Client: The target is the tRNA-binding domain of methionine–tRNA ligase from Leptospira interrogans serogroup Icterohaemorrhagiae serovar Lai.

Target sequence: DLSKVELRVGQIVEAGPVDGADKLVNVKVDLGELGIKNVFAGIKVAYQPENLKGLKVVVVANLKPRKMKFGISEAMLLASGEGESLSLFIPHKDAKPGDRLK

Starting 71-residue minibinder: DEFEEKGNYEVLTLKTKKGNEVVVWLDESGKARVENTPAMAEFREKFDAAGSKAEVVALAREAKARVDALE

Predicted starting complex, target first:
Amino acid sequence: DLSKVELRVGQIVEAGPVDGADKLVNVKVDLGELGIKNVFAGIKVAYQPENLKGLKVVVVANLKPRKMKFGISEAMLLASGEGESLSLFIPHKDAKPGDRLK
Amino acid sequence: DEFEEKGNYEVLTLKTKKGNEVVVWLDESGKARVENTPAMAEFREKFDAAGSKAEVVALAREAKARVDALE
């Protein structure tokens, strides 16, 4: 029960813009046994919502929900870089939603 | 009130009375996946335990009715 980051594979099942927040994308991510989690991610500079659906991603899955003015964010997508070089981490082979990273 | 294929998921969407949505995703193994919203919290364990598509549909209709009553 020590503090630790829990990383899981997720699959984006919905993605859309966020009214009032031009830099955010709202995604819903299937995390297998953990269910569907809602995420607000500052990735619009590099990713349009229509290109995200179906993408498998790496997710920080054990965050406490954060209430924001546009809704609740329950997880975080793992990425590197900034600006148009911002890049989401994805599994190289066909991983399943909910898989643990190790 | 029919499942639609969307990628590798089948998706059931029911509109609530105020025009919001109750959405259930069936993954490739037939497992129901739902959000853990306040309105859906009471149904999450039931969705996890559902063993058939018919059970998922029945649960989704119950959840919609509950949300309709609360809206």
């Amino acid at each position: 029960d020590l503090s630790k980051v829990e990383l899981r594979v997720g699959q984006i099942v919905e993605a859309g813009p966020v009214d009032g927040a031009d830099k955010l994308v709202n995604v819903k991510v299937d995390l297998g046994e953990l269910g569907i989690k809602n995420v607000f991610a500052g990735i619009k500079v590099a990713y349009q919502p229509e290109n995200l659906k179906g993408l498998k991603v790496v997710v920080v899955a054990n965050l406490k929900p954060r209430k924001m003015k546009f809704g609740i964010s329950e997880a975080m997508l793992l990425a590197s870089g900034e600006g148009e070089s911002l890049s989401l981490f994805i599994p190289h082979k066909d991983a399943k939603p909910g898989d643990r990273l190790k | 009130d029919e499942f639609e294929e969307k990628g590798n998921y089948e998706v059931l969407t029911l509109k609530t009375k105020k025009g919001n949505e109750v959405v259930v995703w069936l993954d490739e193994s037939g497992k129901a996946r739902v959000e853990n919203t306040p309105a859906m919290a009471e149904f999450r364990e039931k969705f996890d335990a559902a063993g058939s598509k018919a059970e998922v549909v029945a649960l989704a209709r119950e959840a919609k009715a509950r949300v309709d009553a609360l809206e």

How does it sit?

Consultant: It lies against the target's strands. The binder's Tyr9 and Trp25 cover target Val13, with Tyr9 also hydrogen-bonding to Gln11 and Asp30. Binder residues 33 to 35 gather around target Ile36. All structures and binding changes here are computed predictions, not measurements.

Client: What does R33L/V34I/R44K do?

Consultant: Binder Arg33 forms a salt bridge with target Asp30 and touches Gly32 and Ile36, while Val34 and Arg44 hydrogen-bond to the target backbone. The mutant is expected to be a far weaker binder. It has no reliable placement, perhaps partly because leucine lacks arginine's reach and polar tip.

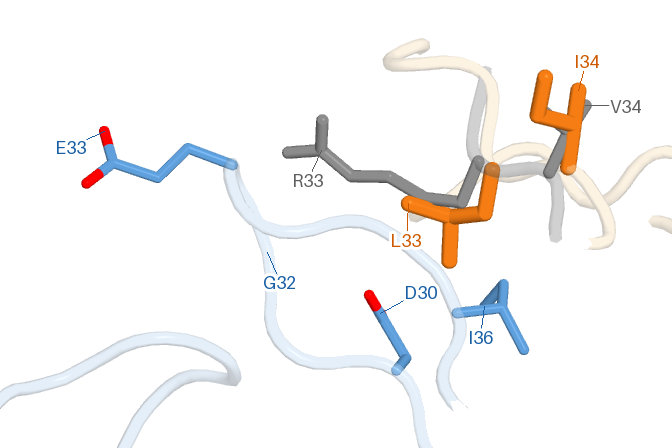
R33L/V34I overlaid on the earlier pose near target Asp30 and Ile36, with old side chains gray, new ones orange and target residues blue. Here and below, any dashes link polar atoms that lie close in one sampled model; the description keeps to bonds found in a majority of the models.

Client: And N8G/E35A?

Consultant: Binder Asn8 hydrogen-bonds to target Gln11, and Glu35 pairs with target Lys28. A much weaker binder is expected, with no settled position. Both polar groups disappear, and glycine may loosen the loop, but these effects cannot be separated.

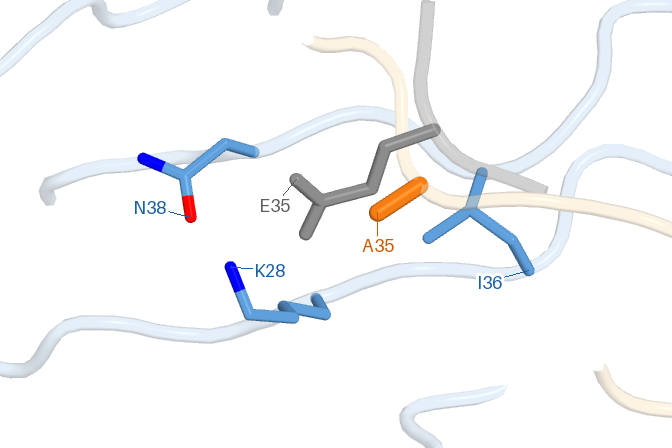
E35A on the earlier pose, beside target Lys28 and Ile36.

Client: What about N8G/V34A?

Consultant: Binder Asn8 meets target Gln11, and Val34 bonds backbone to backbone with target Ile36. This too should be a far weaker binder. Its placement is uncertain, but alanine keeps the backbone groups, so the missing amide or looser loops may be responsible.

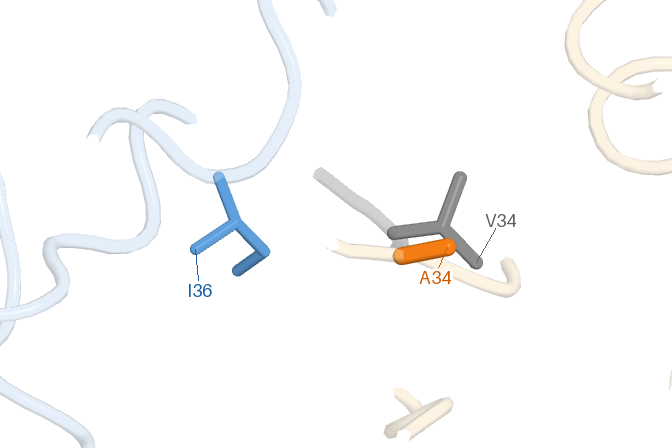
V34A on the earlier pose, beside target Ile36.

Client: K6N/R33K?

Consultant: Binder Lys6 sits near the like-charged target Lys53, and Arg33 hydrogen-bonds to the backbone of target Gly32. The prediction is a much weaker binder, without dependable contacts. Any relief of repulsion seems insufficient, and lysine may poorly imitate arginine's flat guanidinium group.

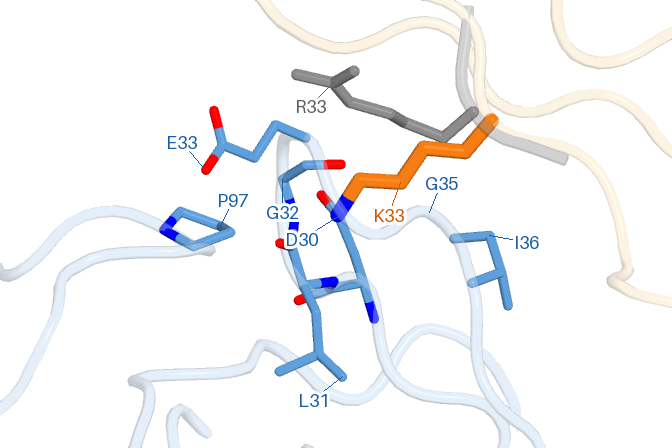
R33K on the earlier pose, near target Asp30, Gly32 and Ile36.

Client: How does W25Y/R33V fare?

Consultant: Binder Trp25 rests on target Val13, Lys28 and Ile36, and Arg33 also leans on Ile36. Expect a far weaker binder. No clear arrangement emerges, possibly because the smaller side chains cover less of this hydrophobic patch.

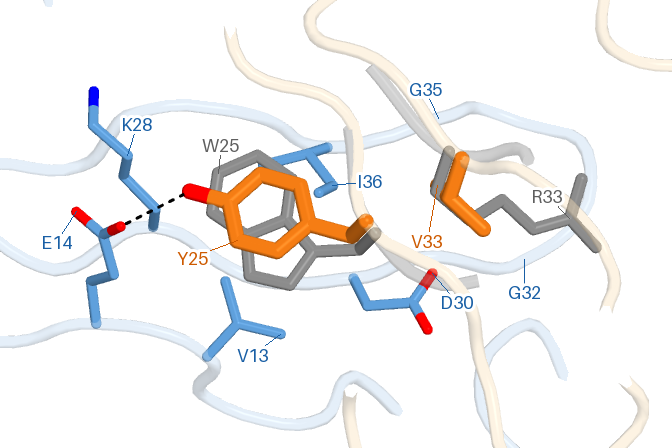
W25Y/R33V near target Val13, Lys28, Asp30 and Ile36.

Client: And K6S/N8D/R33K?

Consultant: These binder positions face target Lys53, Gln11 and Gly32, respectively. The mutant is predicted to be a much weaker binder, and its contacts are unresolved. Aspartate cannot donate a hydrogen bond as asparagine can, which might compound the loss of arginine.

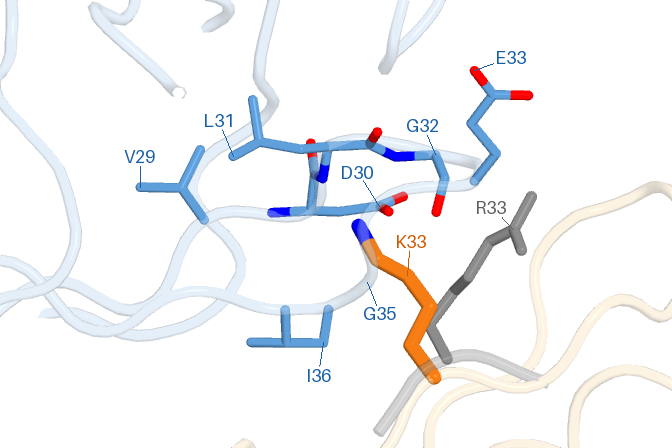
R33K on the earlier pose, beside target Asp30, Gly32 and Ile36.

Client: What happens with V34A/N36L/R44K?

Consultant: Binder Val34 and Arg44 bond to the backbones of target Ile36 and Leu34, while Asn36 only grazes target Ile36 and Glu74. A far weaker binder is expected. It cannot be placed reliably, and a reshaped binder loop is one possible cause.

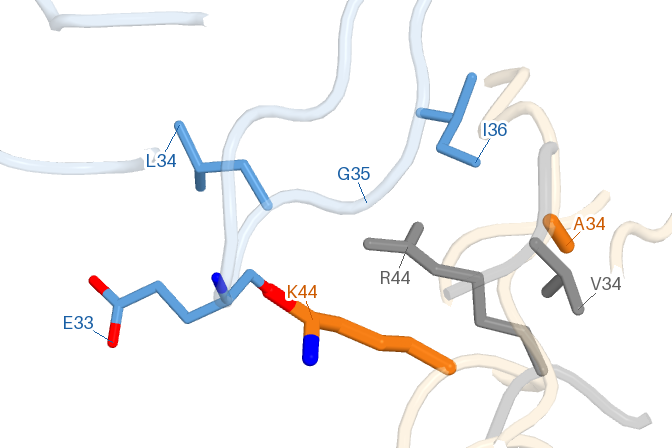
V34A/R44K near target Leu34 and Ile36.

Client: R33K/E35M/R44Q?

Consultant: The original side chains reach target Asp30, Lys28 and Leu34, respectively. This is modelled as a much weaker binder with no stable placement. Several polar contacts are disturbed together, so no single substitution takes the blame.

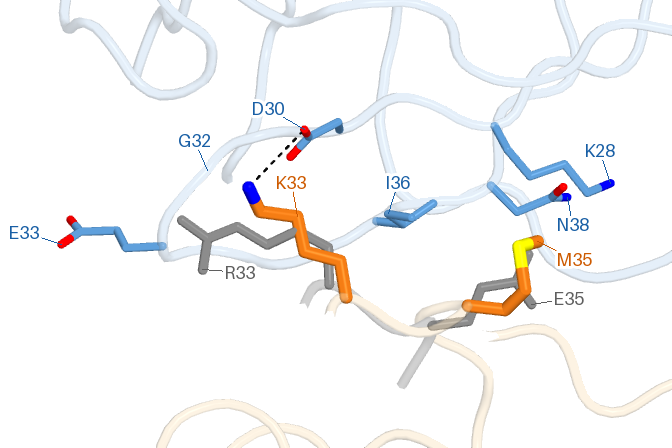
R33K/E35M near target Lys28, Asp30 and Ile36.

Client: How about N8Y/R44V?

Consultant: Binder Asn8 bonds to target Gln11, and Arg44 to the backbone of target Leu34. Again a far weaker binder is predicted. The geometry is unclear, though tyrosine may be too bulky for asparagine's place, and valine suits a helix poorly.

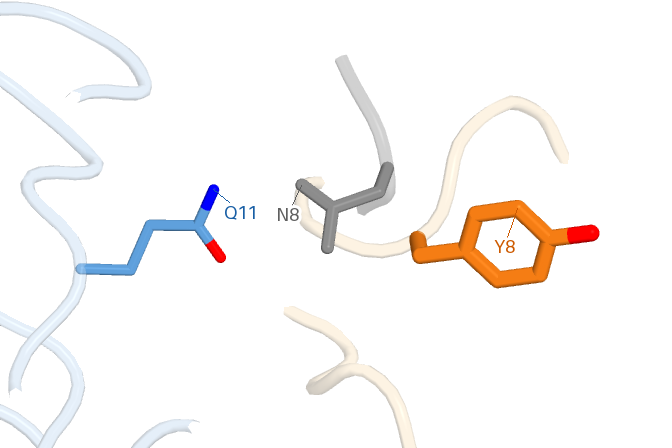
N8Y on the earlier pose, beside target Gln11.

Client: And N8Y/V34L/E35Q?

Consultant: The old residues contact target Gln11, Ile36 and Lys28, respectively. The mutant is expected to be a much weaker binder, with no trustworthy contacts. Bulk at binder position 8 or lost charge at 35 could contribute.

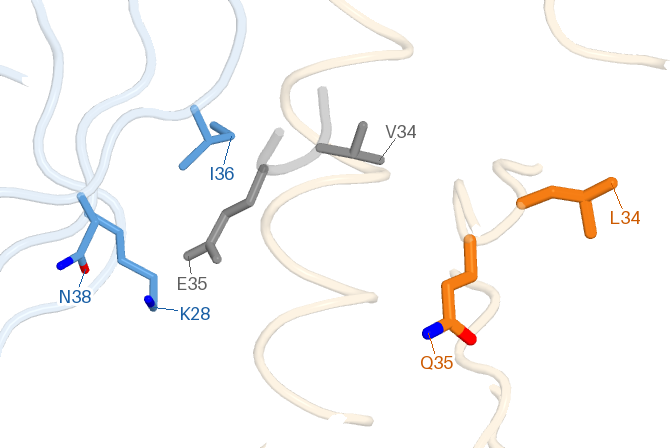
V34L/E35Q on the earlier pose, near target Lys28 and Ile36.

Client: K6M/N8D/R33P?

Consultant: Binder Lys6 is near target Lys53, Asn8 meets Gln11, and Arg33 reaches from a strand to Asp30 and Gly32. Expect a far weaker binder, lacking a defined position. Proline has no backbone amide hydrogen and may distort that strand.

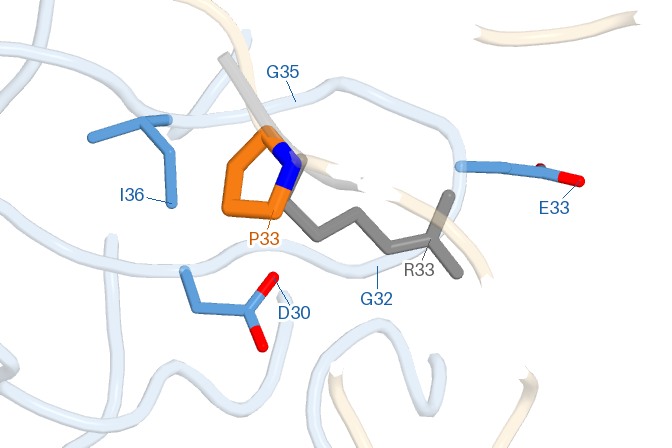
R33P on the earlier pose, near target Asp30, Gly32 and Ile36.

Client: What of E35V/R44V?

Consultant: Binder Glu35 lies against target Lys28 and Ile36, and Arg44 reaches target Leu34. A much weaker binder is predicted, so the start remains the best design so far. The mutant's placement is unreliable; the branched, nonpolar valines might disturb the loop and helix.

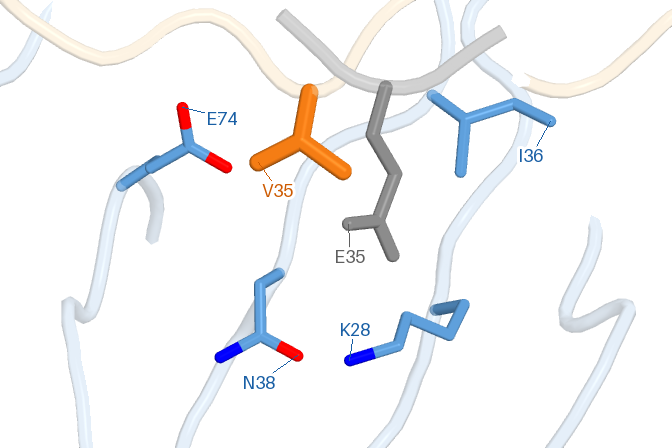
E35V near target Lys28, Ile36 and Asn38.

Client: And E2K/D48R/L59V?

Consultant: None of these binder residues touches the target consistently. The mutant is expected to be a stronger binder and becomes the best design so far, carrying all three substitutions forward. Its new Arg48 just brushes target Glu33. Replacing an acid with a base near that glutamate may help, but the contacts hardly explain the gain.

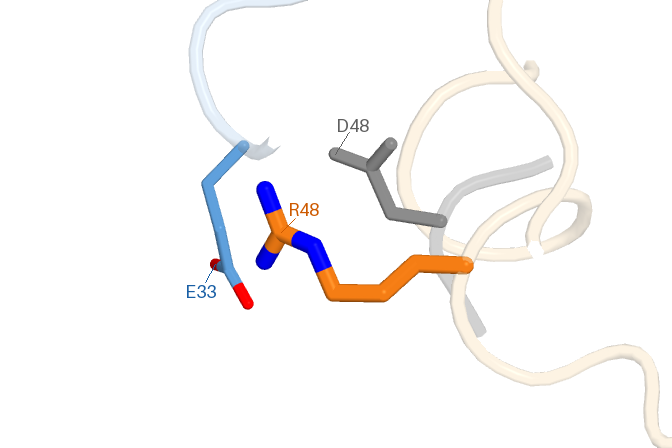
D48R beside target Glu33.

Client: On that background, what does V34F/E35D do?

Consultant: Binder Val34 holds the backbone bond to target Ile36, and Glu35 the salt bridge to target Lys28. The prediction is a stronger binder, and both substitutions are kept. Phe34 preserves the backbone bond, while the shorter Asp35 gives up the salt bridge and only skims Ile36. Binder Asn36 gains a hydrogen bond to the backbone of target Leu34. The loop may fit the target strand better, though neither substitution can be credited alone.

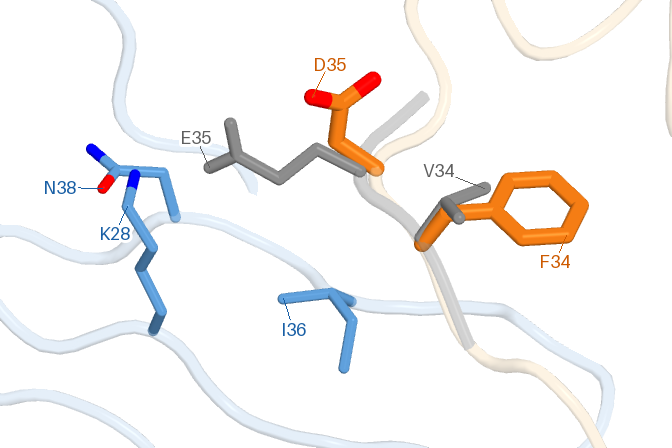
V34F/E35D near target Lys28, Ile36 and Asn38.

Client: Then F34V/N36I?

Consultant: Binder Phe34 and Asn36 bond to the backbones of target Ile36 and Leu34. Against the best design so far, a far weaker binder is expected, with no dependable pose. Valine at 34 is compatible with the starting interface, which casts suspicion on isoleucine, whose side chain cannot hydrogen-bond.

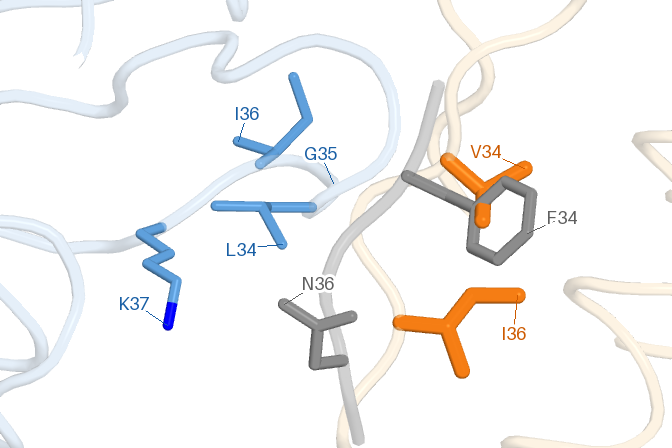
F34V/N36I on the earlier pose, near target Leu34 and Ile36.

Client: D35S/N36S?

Consultant: Binder Asp35 lightly touches target Ile36, and Asn36 bonds to target Leu34. This should be a much weaker binder. Its contacts are uncertain, but serine may be too short to replace Asn36, and the lost charge at 35 could also matter.

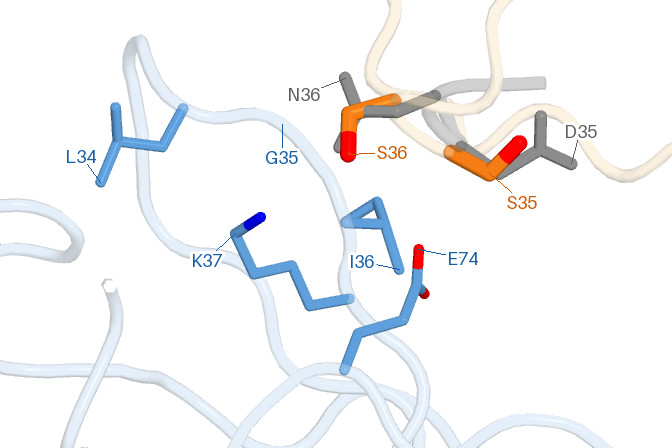
D35S/N36S near target Leu34, Ile36 and Lys37.

Client: And R33D/F34W?

Consultant: Binder Arg33 now bonds to the backbone of target Gly32 and rests on Ile36, whose backbone pairs with Phe34. A far weaker binder is predicted, without a clear placement. Aspartate lacks arginine's reach and may be repelled by target Asp30 and Glu33, although tryptophan's bulk could contribute.

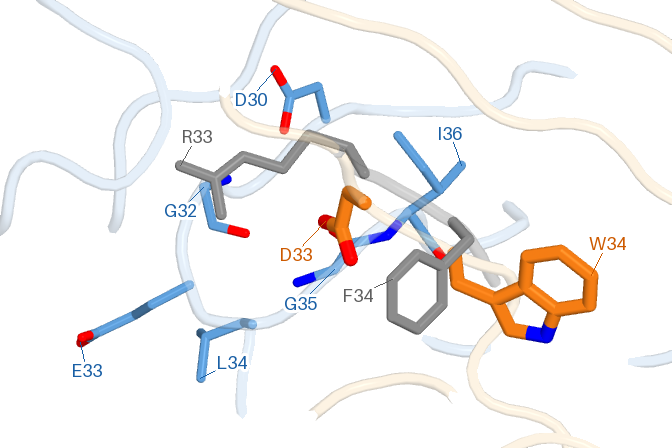
R33D/F34W on the earlier pose, near target Asp30, Gly32, Glu33 and Ile36.

Client: Which design is best overall?

Consultant: The one carrying E2K/V34F/E35D/D48R/L59V. It is expected to be a far stronger binder than the start, and its interface is modelled with confidence.

Final sequence: DKFEEKGNYEVLTLKTKKGNEVVVWLDESGKARFDNTPAMAEFREKFRAAGSKAEVVAVAREAKARVDALE

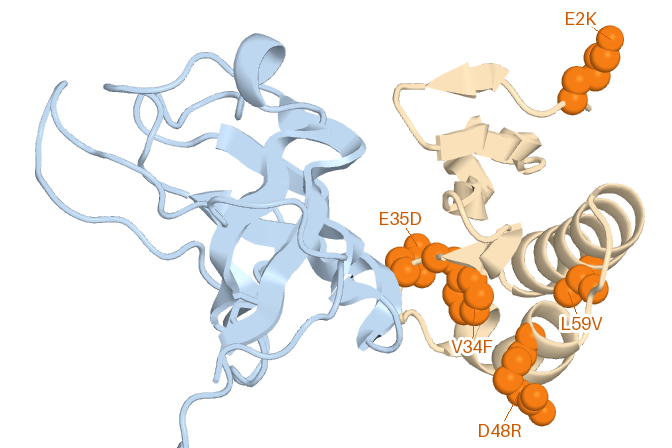
The final complex, with the target pale blue, the binder pale orange and the substituted side chains as orange spheres.

Client: So what does this target want from a binder?

Consultant: The predictions favor aromatic cover over target Val13 and Ile36, together with hydrogen bonds to the exposed target backbone. Binder Tyr9 and Trp25 supply the cover, and Tyr9 and the small amide of Asn8 engage target Gln11. Binder Arg33, the backbone of Phe34 and Asn36 bond to target Gly32, Ile36 and Leu34, respectively.

The favored design also has a short acid at binder position 35 and a basic residue near target Glu33. It does without the starting salt bridges and Arg44's hydrogen bond, so those contacts appear dispensable.

The predictions argue against replacing binder Asn8, Trp25, Arg33, Asn36 or Arg44, even with lysine for arginine, and against neutralizing position 35. Since every mutant combines substitutions, these preferences for individual positions remain inferences.